A nanobody against a bacterial DUF5615 protein

The target was a bacterial DUF5615 domain-containing protein. Its site combined helices, strands and loops, with hydrophobic side chains bordered by charged ones. All structures and binding effects described here were predicted by computation, and none was an experimental finding.

Target sequence: MRFIIDAQLPPALARFLASLGEEAIHVLDAGLLEADDGEIWSFALDNGWVIITKDDDFQFRASVSKLYPRIVWVRVGNCSKQKLLEIFKKHWDAIKQELEAGAFLVEVI

Starting nanobody: EVQLVESGGGLVKPGGSLRLSCAASGFTVSDYVMAWFRQAPGKEREFVSAIRRDGETRYADSVKGRFTISRDNAKNSLYLQMNSLRAEDTAVYYCAAWGDEYGVLTSTLSYDYWGQGTLVTVSS

Folding the sequences together gives this model.
Amino acid sequence: MRFIIDAQLPPALARFLASLGEEAIHVLDAGLLEADDGEIWSFALDNGWVIITKDDDFQFRASVSKLYPRIVWVRVGNCSKQKLLEIFKKHWDAIKQELEAGAFLVEVI
Amino acid sequence: EVQLVESGGGLVKPGGSLRLSCAASGFTVSDYVMAWFRQAPGKEREFVSAIRRDGETRYADSVKGRFTISRDNAKNSLYLQMNSLRAEDTAVYYCAAWGDEYGVLTSTLSYDYWGQGTLVTVSS
Repeated sequence: MRFIIDAQLPPALARFLASLGEEAIHVLDAGLLEADDGEIWSFALDNGWVIITKDDDFQFRASVSKLYPRIVWVRVGNCSKQKLLEIFKKHWDAIKQELEAGAFLVEVI
Repeated sequence: EVQLVESGGGLVKPGGSLRLSCAASGFTVSDYVMAWFRQAPGKEREFVSAIRRDGETRYADSVKGRFTISRDNAKNSLYLQMNSLRAEDTAVYYCAAWGDEYGVLTSTLSYDYWGQGTLVTVSS
């Protein structure tokens, strides 16, 4: 699976996922830092990428669309970059399992 | 010692109702994320519903509008009211509890404690 990480999350998250053998890119490195949510959405949908985001706008957009990309919605609140990486390190297996089981929305809380 | 004990399962006709109960001991239900999962024969355990510490609820799409999760802090219990039951709701229903600060709400991997299950059969 391939993951695109939204601007509100740190680029270090993409590097962490890559260290686990995943294909992951942050919007900064994809040249999409100035892209709006619609452009990120279209990129993910057209190329089969999973969106990792803190923004509820992607979840809302999915709720009113017939076709939507898979979304990992990070609802952990405000935390340090270090804490966020710890959460993903501990719970990545659960996130991955849900996506492999066919989930289109995975909530990290 | 943490224990979760489910009850209230049984045989019911399509369109019927059941209320499942989960009695908790060894912890306070309002301090945990509490959830119901179910497992049909030959299938993996799947998420049904959860209630967070602050009372926010979530439902699997397949049960939304038909099932209602609730808790009673005085009785230290979790409930699942199941209405408009269908044959596809036939499963063993498990009560589960999550004590960690973070996790994936619908993933069995995030829940620390599990009951032994109660069987619900929906059949004509």

Numbering ran sequentially along each chain, without an antibody scheme. At the start, the binder's CDR2 formed salt bridges from E56 to target R75 and from R58 to target E107. In CDR3, Y102 and V104 covered hydrophobic surface, while G103 and L105 made backbone hydrogen bonds to target I109 and E107, respectively. Each variant mutated the best binder so far, called the baseline, and only predicted improvements were carried forward.

1. With Y102T, predicted affinity improved. In CDR3, the tyrosine had rested against target V76, K83, I87 and I109. Threonine kept the last two and the backbone hydrogen bond to target H91, and added another hydrogen bond to that histidine. The new bond, or removal of a poorly accommodated tyrosine hydroxyl, may have outweighed the lost packing. This became the baseline.

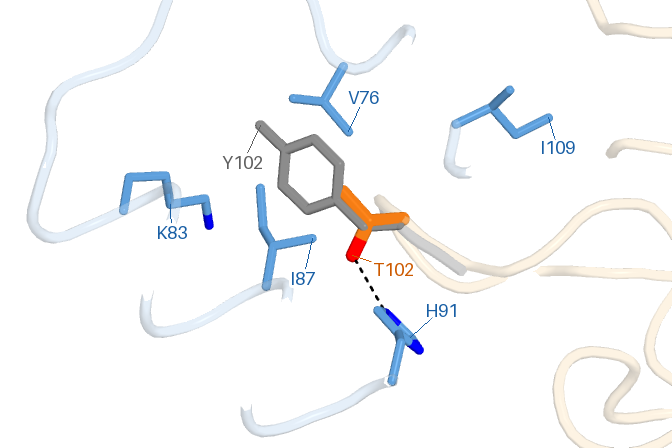
Y102T, with the old side chain gray, the new one orange, and target V76, K83, I87, H91 and I109 blue. These views use one predicted model apiece and draw its polar contacts as dashes; the text goes by what most predictions agree on, which may be fewer bonds.

2. Due to V33A, R58S and E101V, the modelled interaction was severely undermined. Alanine lost CDR1's faint contact with target I109, serine gave up the salt bridge to target E107, and valine gave up CDR3's bridge to target K83. Losing these charge pairs was a plausible cause, though neither was tested alone.

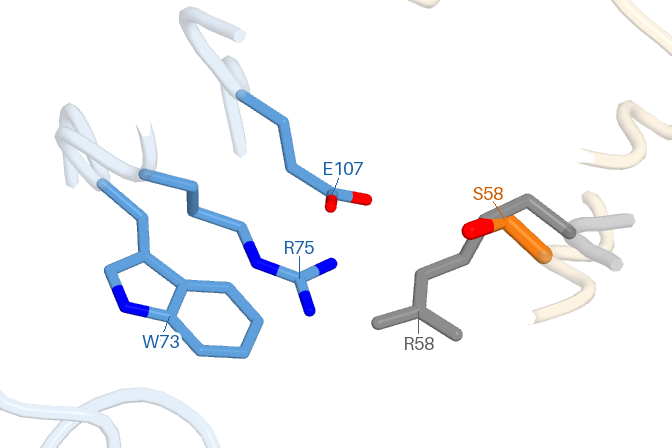
R58S beside target W73, R75 and E107.

3. T106S in CDR3 had a roughly neutral influence on predicted binding. Serine preserved the hydrogen bond to target E98, suggesting that threonine's methyl group was dispensable. Elsewhere, binder D100 lost its salt bridge to target K90, and binder L105 its packing against target I109. The baseline kept threonine.

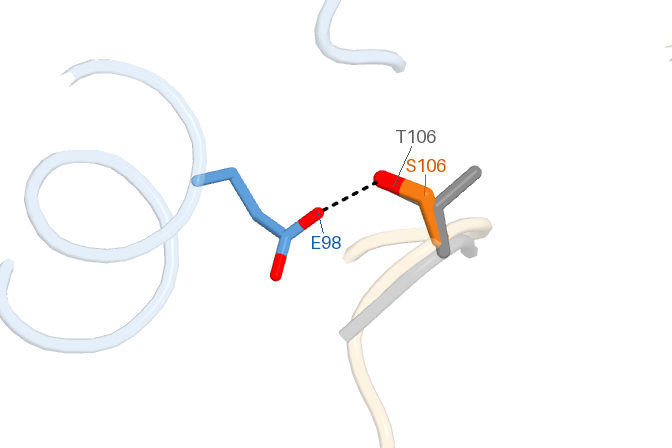
T106S beside target E98.

4. Under W98R, L105H and S107K, predicted binding was far worse. In CDR3, W98 and L105 had lain against target I109, and S107 against target E98. The variant could not be placed reliably, so its contacts were unknown. Polar replacements around a hydrophobic isoleucine may have contributed.

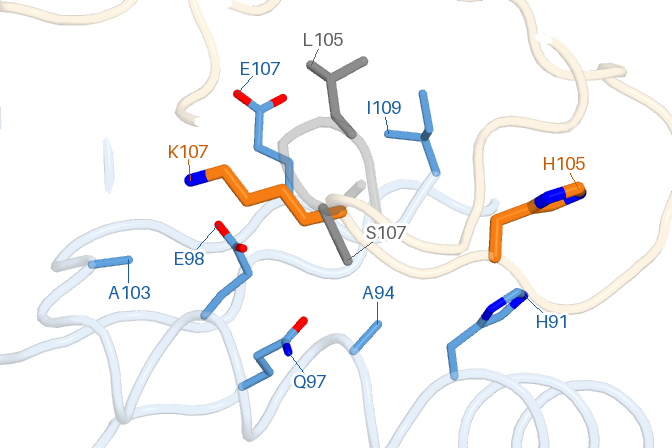
S107K and L105H, overlaid on the baseline pose, near target A94, E98, E107 and I109.

5. R58E with W98S was predicted to be highly detrimental relative to the baseline. Position 58 lost its salt bridge to target E107, and position 98 its contact with target I109. The binder's E56 bridge and L105 backbone bond also disappeared. Charge reversal near a glutamate, together with removal of a large ring, may have unsettled neighboring contacts.

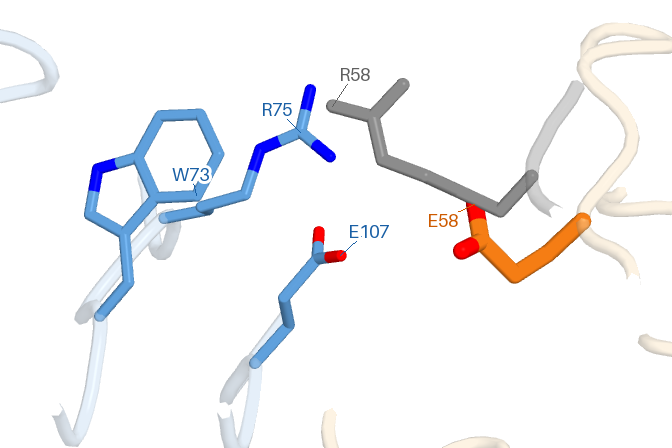
R58E beside target W73, R75 and E107.

6. According to the prediction, T102H, V104R and S107N made the binder much worse at holding the target. These CDR3 positions had contacted target I87, H91, A94, I95, E98 and I109, but no dependable arrangement emerged for the variant. A long, charged arginine probably suited the target's A94 and I95 patch less well than valine had.

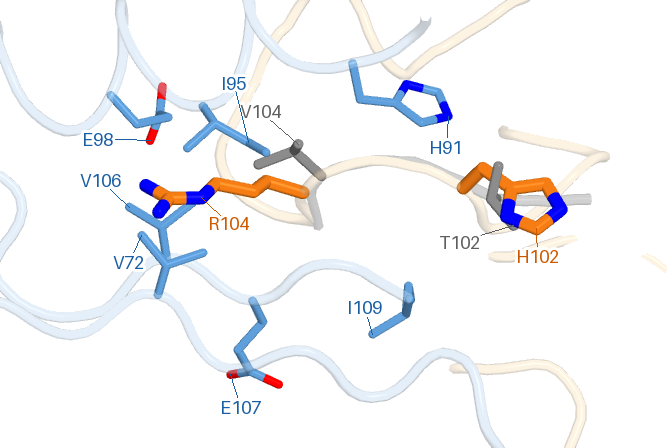
V104R and T102H, overlaid on the baseline pose, near target H91, I95, E98 and I109.

7. With V33M, predicted affinity was about the same. Valine in CDR1 had only grazed target I109, whereas the longer methionine settled against it. Extra hydrophobic contact brought no evident benefit here, and the baseline retained valine.

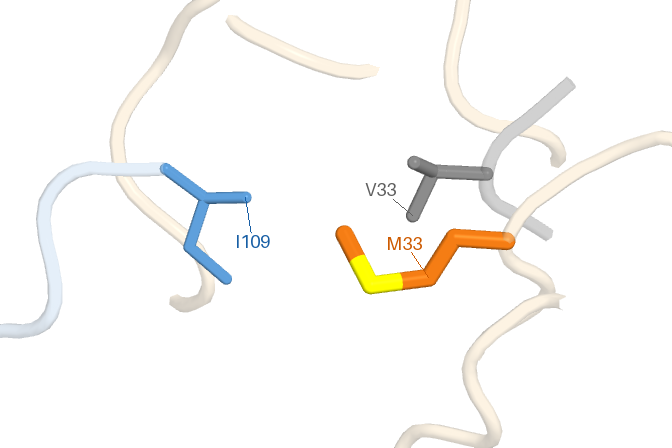
V33M beside target I109.

8. Due to E56R, T102L and S110D, the computed interaction was greatly weakened. Binder E56 had paired with target R75, T102 had hydrogen-bonded to target H91, and S110 had brushed that histidine. The new contacts were uncertain, but replacing an acid with arginine opposite another arginine could have turned attraction into repulsion.

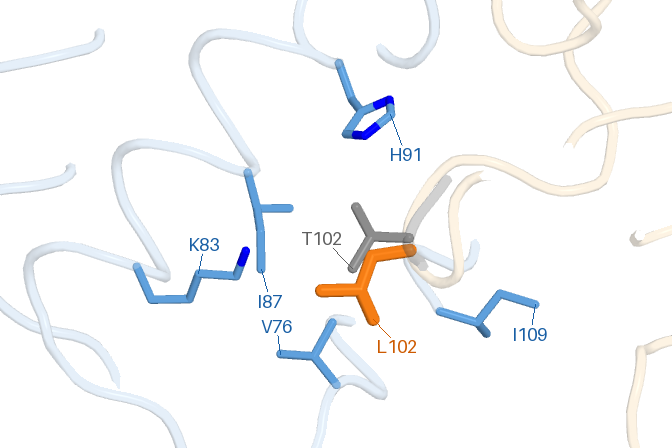
T102L among target V76, K83, I87, H91 and I109.

9. E56Q, G103Y and T106R strongly disfavored predicted binding. The original residues had supplied the salt bridge to target R75, a backbone bond to target I109 and a hydrogen bond to target E98. No trustworthy pose remained. One possibility was that tyrosine could not fit where glycine had brought the backbones together.

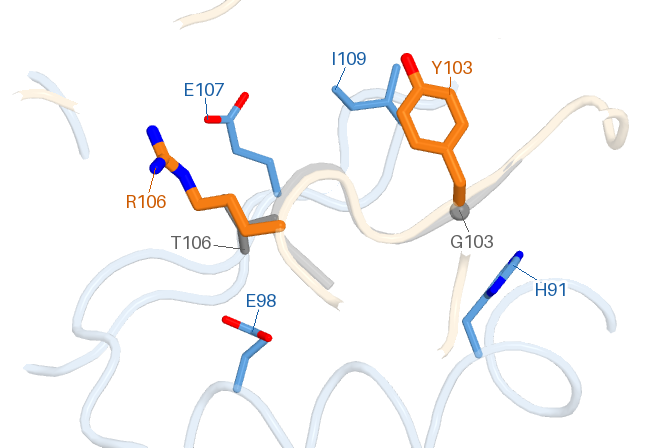
G103Y and T106R near target H91, E98, E107 and I109.

10. Under R58E, T102Y and L109Q, modelled binding was worse. Binder E58 formed a salt bridge with target R75 but sat close to the like-charged target E107. Tyrosine regained its broad packing while losing threonine's extra bond to target H91. Binder Q109 exchanged contact with target A94 for a hydrogen bond to target Q97. The new contacts apparently did not repay the losses.

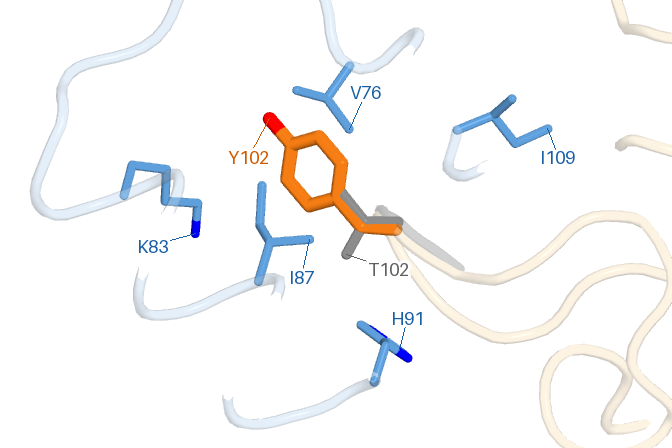
T102Y among target V76, K83, I87, H91 and I109.

11. R58K with T106Y was expected to be very detrimental to binding. Lysine preserved the salt bridge to target E107, though not arginine's packing there. Tyrosine left target E98 to lie against target V106 and E107, hydrogen-bonding to the latter. Loss of the E98 bond may have mattered, but the mutations were not separated.

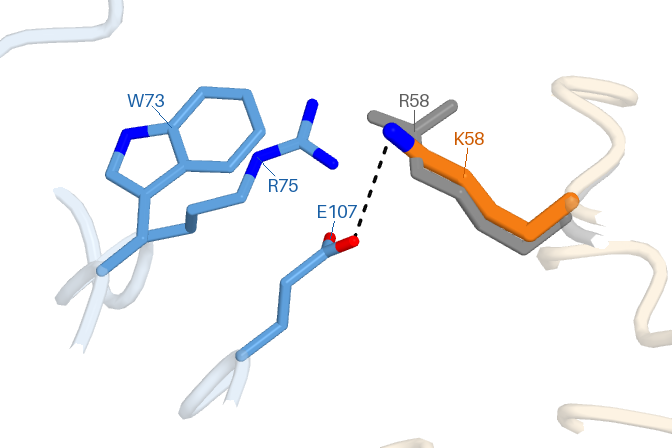
R58K beside target W73, R75 and E107.

12. According to the prediction, Y32R and T102F made the binder better at holding the target. Position 32 in CDR1 had no persistent contact before or after. Phenylalanine extended threonine's packing to target V76 and K83 and kept the backbone bond to target H91. Elsewhere, binder D100 and V104 gained contacts, while the E56 bridge, R58 packing and L105 backbone bond were lost. A ring without a hydroxyl may have suited this largely nonpolar patch, although Y32R could have contributed indirectly. Both entered the baseline.

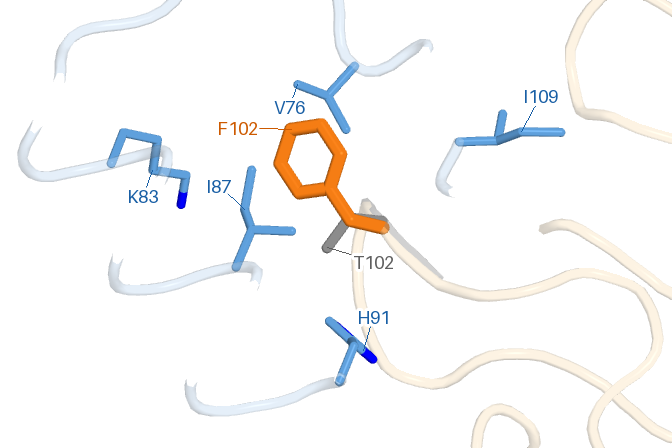
T102F among target V76, K83, I87, H91 and I109.

13. With R52V, F102L and G103V, predicted affinity fell sharply. R52 in CDR2 and both CDR3 residues had engaged target I109, and the variant had no reliable placement. A branched valine might have crowded the backbone pairing at 103, though the smaller side chains at 52 and 102 could also have cost packing.

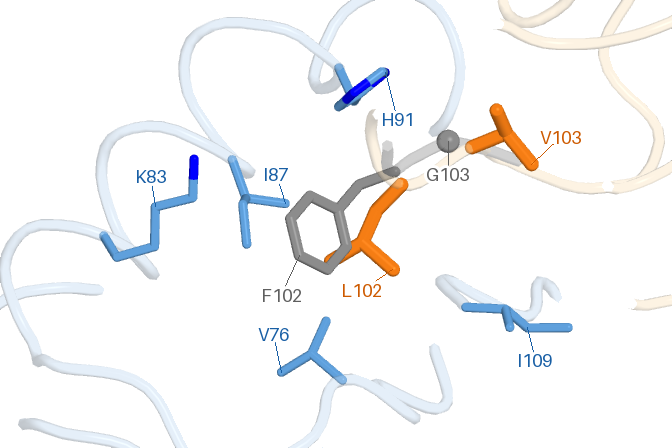
F102L and G103V near target V76, K83, I87, H91 and I109.

14. Due to W98L, D100G and T106S, the modelled interaction was reinforced. Leucine only skimmed target I109, where tryptophan had packed; glycine abandoned aspartate's contacts with target K90 and H91; and serine kept the bond to target E98. These local contacts did not explain the gain. Elsewhere, however, binder V33 closed against target I109, and the E56 bridge and R58 packing returned, while V104 and S107 shed some contacts. The binder may have reseated more favorably. All three mutations joined the baseline.

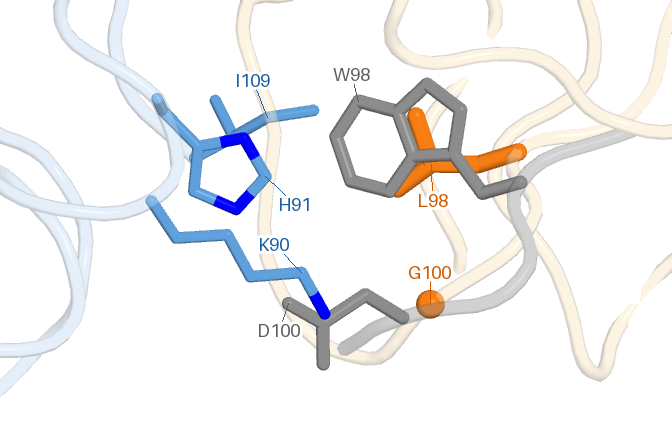
D100G and W98L near target K90, H91 and I109.

15. G103R and S107L in CDR3 heavily disfavored computed binding. Glycine had paired with the backbone of target I109, and serine had rested on target E98. The variant's pose was unresolved. Every replacement of G103 had ended this way, suggesting little room for a side chain, although none was made alone.

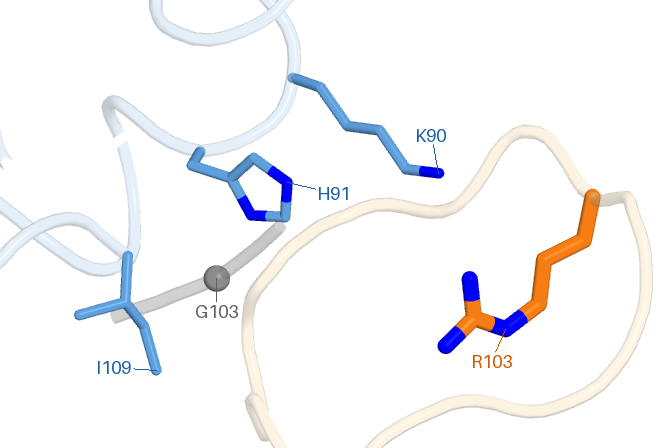
G103R, overlaid on the baseline pose, near target K90, H91 and I109.

16. Under V33T, L98W and F102Y, predicted binding was much worse. Threonine lost valine's contact with target I109, which tryptophan scarcely reached. Tyrosine matched phenylalanine's contacts, but binder L105 lost its backbone bond and packing with target E107. Adding hydroxyls beside nonpolar surface may have been costly, although no single mutation could be blamed.

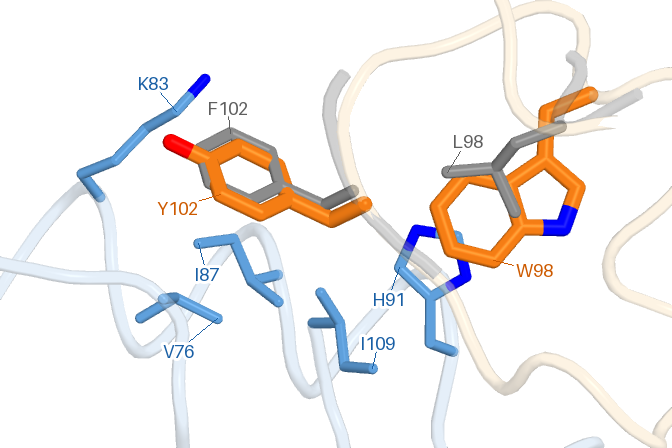
F102Y and L98W near target V76, K83, I87, H91 and I109.

17. R52M, V104L and S110M were predicted to be strongly detrimental relative to the baseline. Leucine extended valine's contacts to target V106 and V108, and binder M110 pressed against target H91. However, position 52 nearly let go of target I109, binder S106 lost its bond to target E98, and binder L109 left target A94. The added bulk may have displaced more useful contacts.

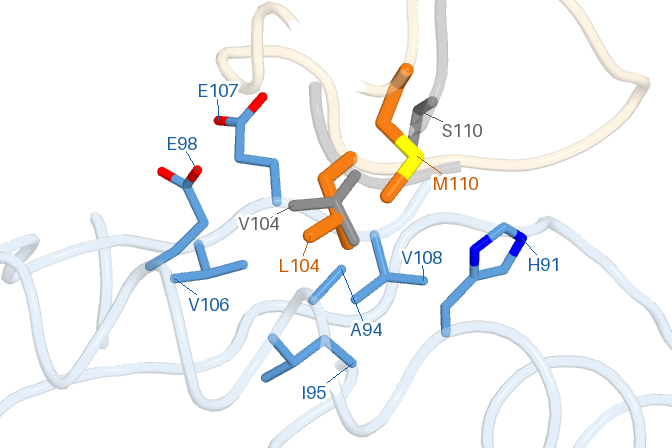
V104L and S110M near target H91, A94, I95, V106 and V108.

The best design was variant 14, which carried Y32R, W98L, D100G, Y102F and T106S relative to the start. It was predicted to bind far better than the starting nanobody, with a confidently modelled interface.

Final sequence: EVQLVESGGGLVKPGGSLRLSCAASGFTVSDRVMAWFRQAPGKEREFVSAIRRDGETRYADSVKGRFTISRDNAKNSLYLQMNSLRAEDTAVYYCAALGGEFGVLSSTLSYDYWGQGTLVTVSS

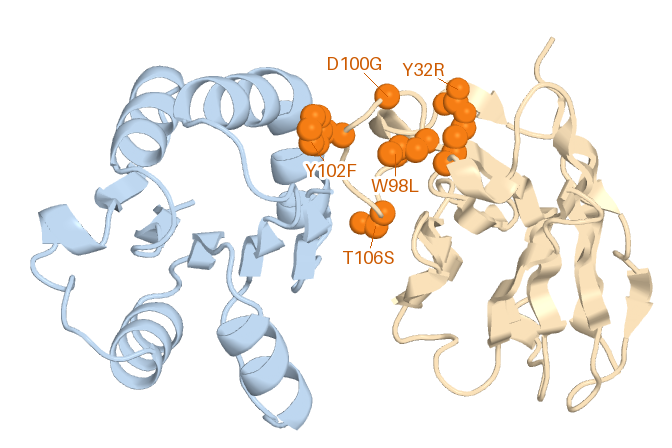
The final complex, with the target pale blue, the binder pale orange and side chains differing from the start as orange spheres.

The predictions favored an interface carried by CDR3: phenylalanine at 102 against target V76, K83, I87 and I109, a compact valine at 104 against target A94 and I95, and a small hydroxyl-bearing residue at 106 for target E98. Glycine at 103 and leucine at 105 supplied backbone bonds to target I109 and E107. In CDR2, the favored charges were an acid at 56 facing target R75 and arginine at 58 facing target E107, while binder R52 and a hydrophobic residue at 33 met target I109. The predictions disfavored combinations that removed or reversed those charge pairs, added a side chain at 103, enlarged 104, 106 or 107, or restored tyrosine at 102.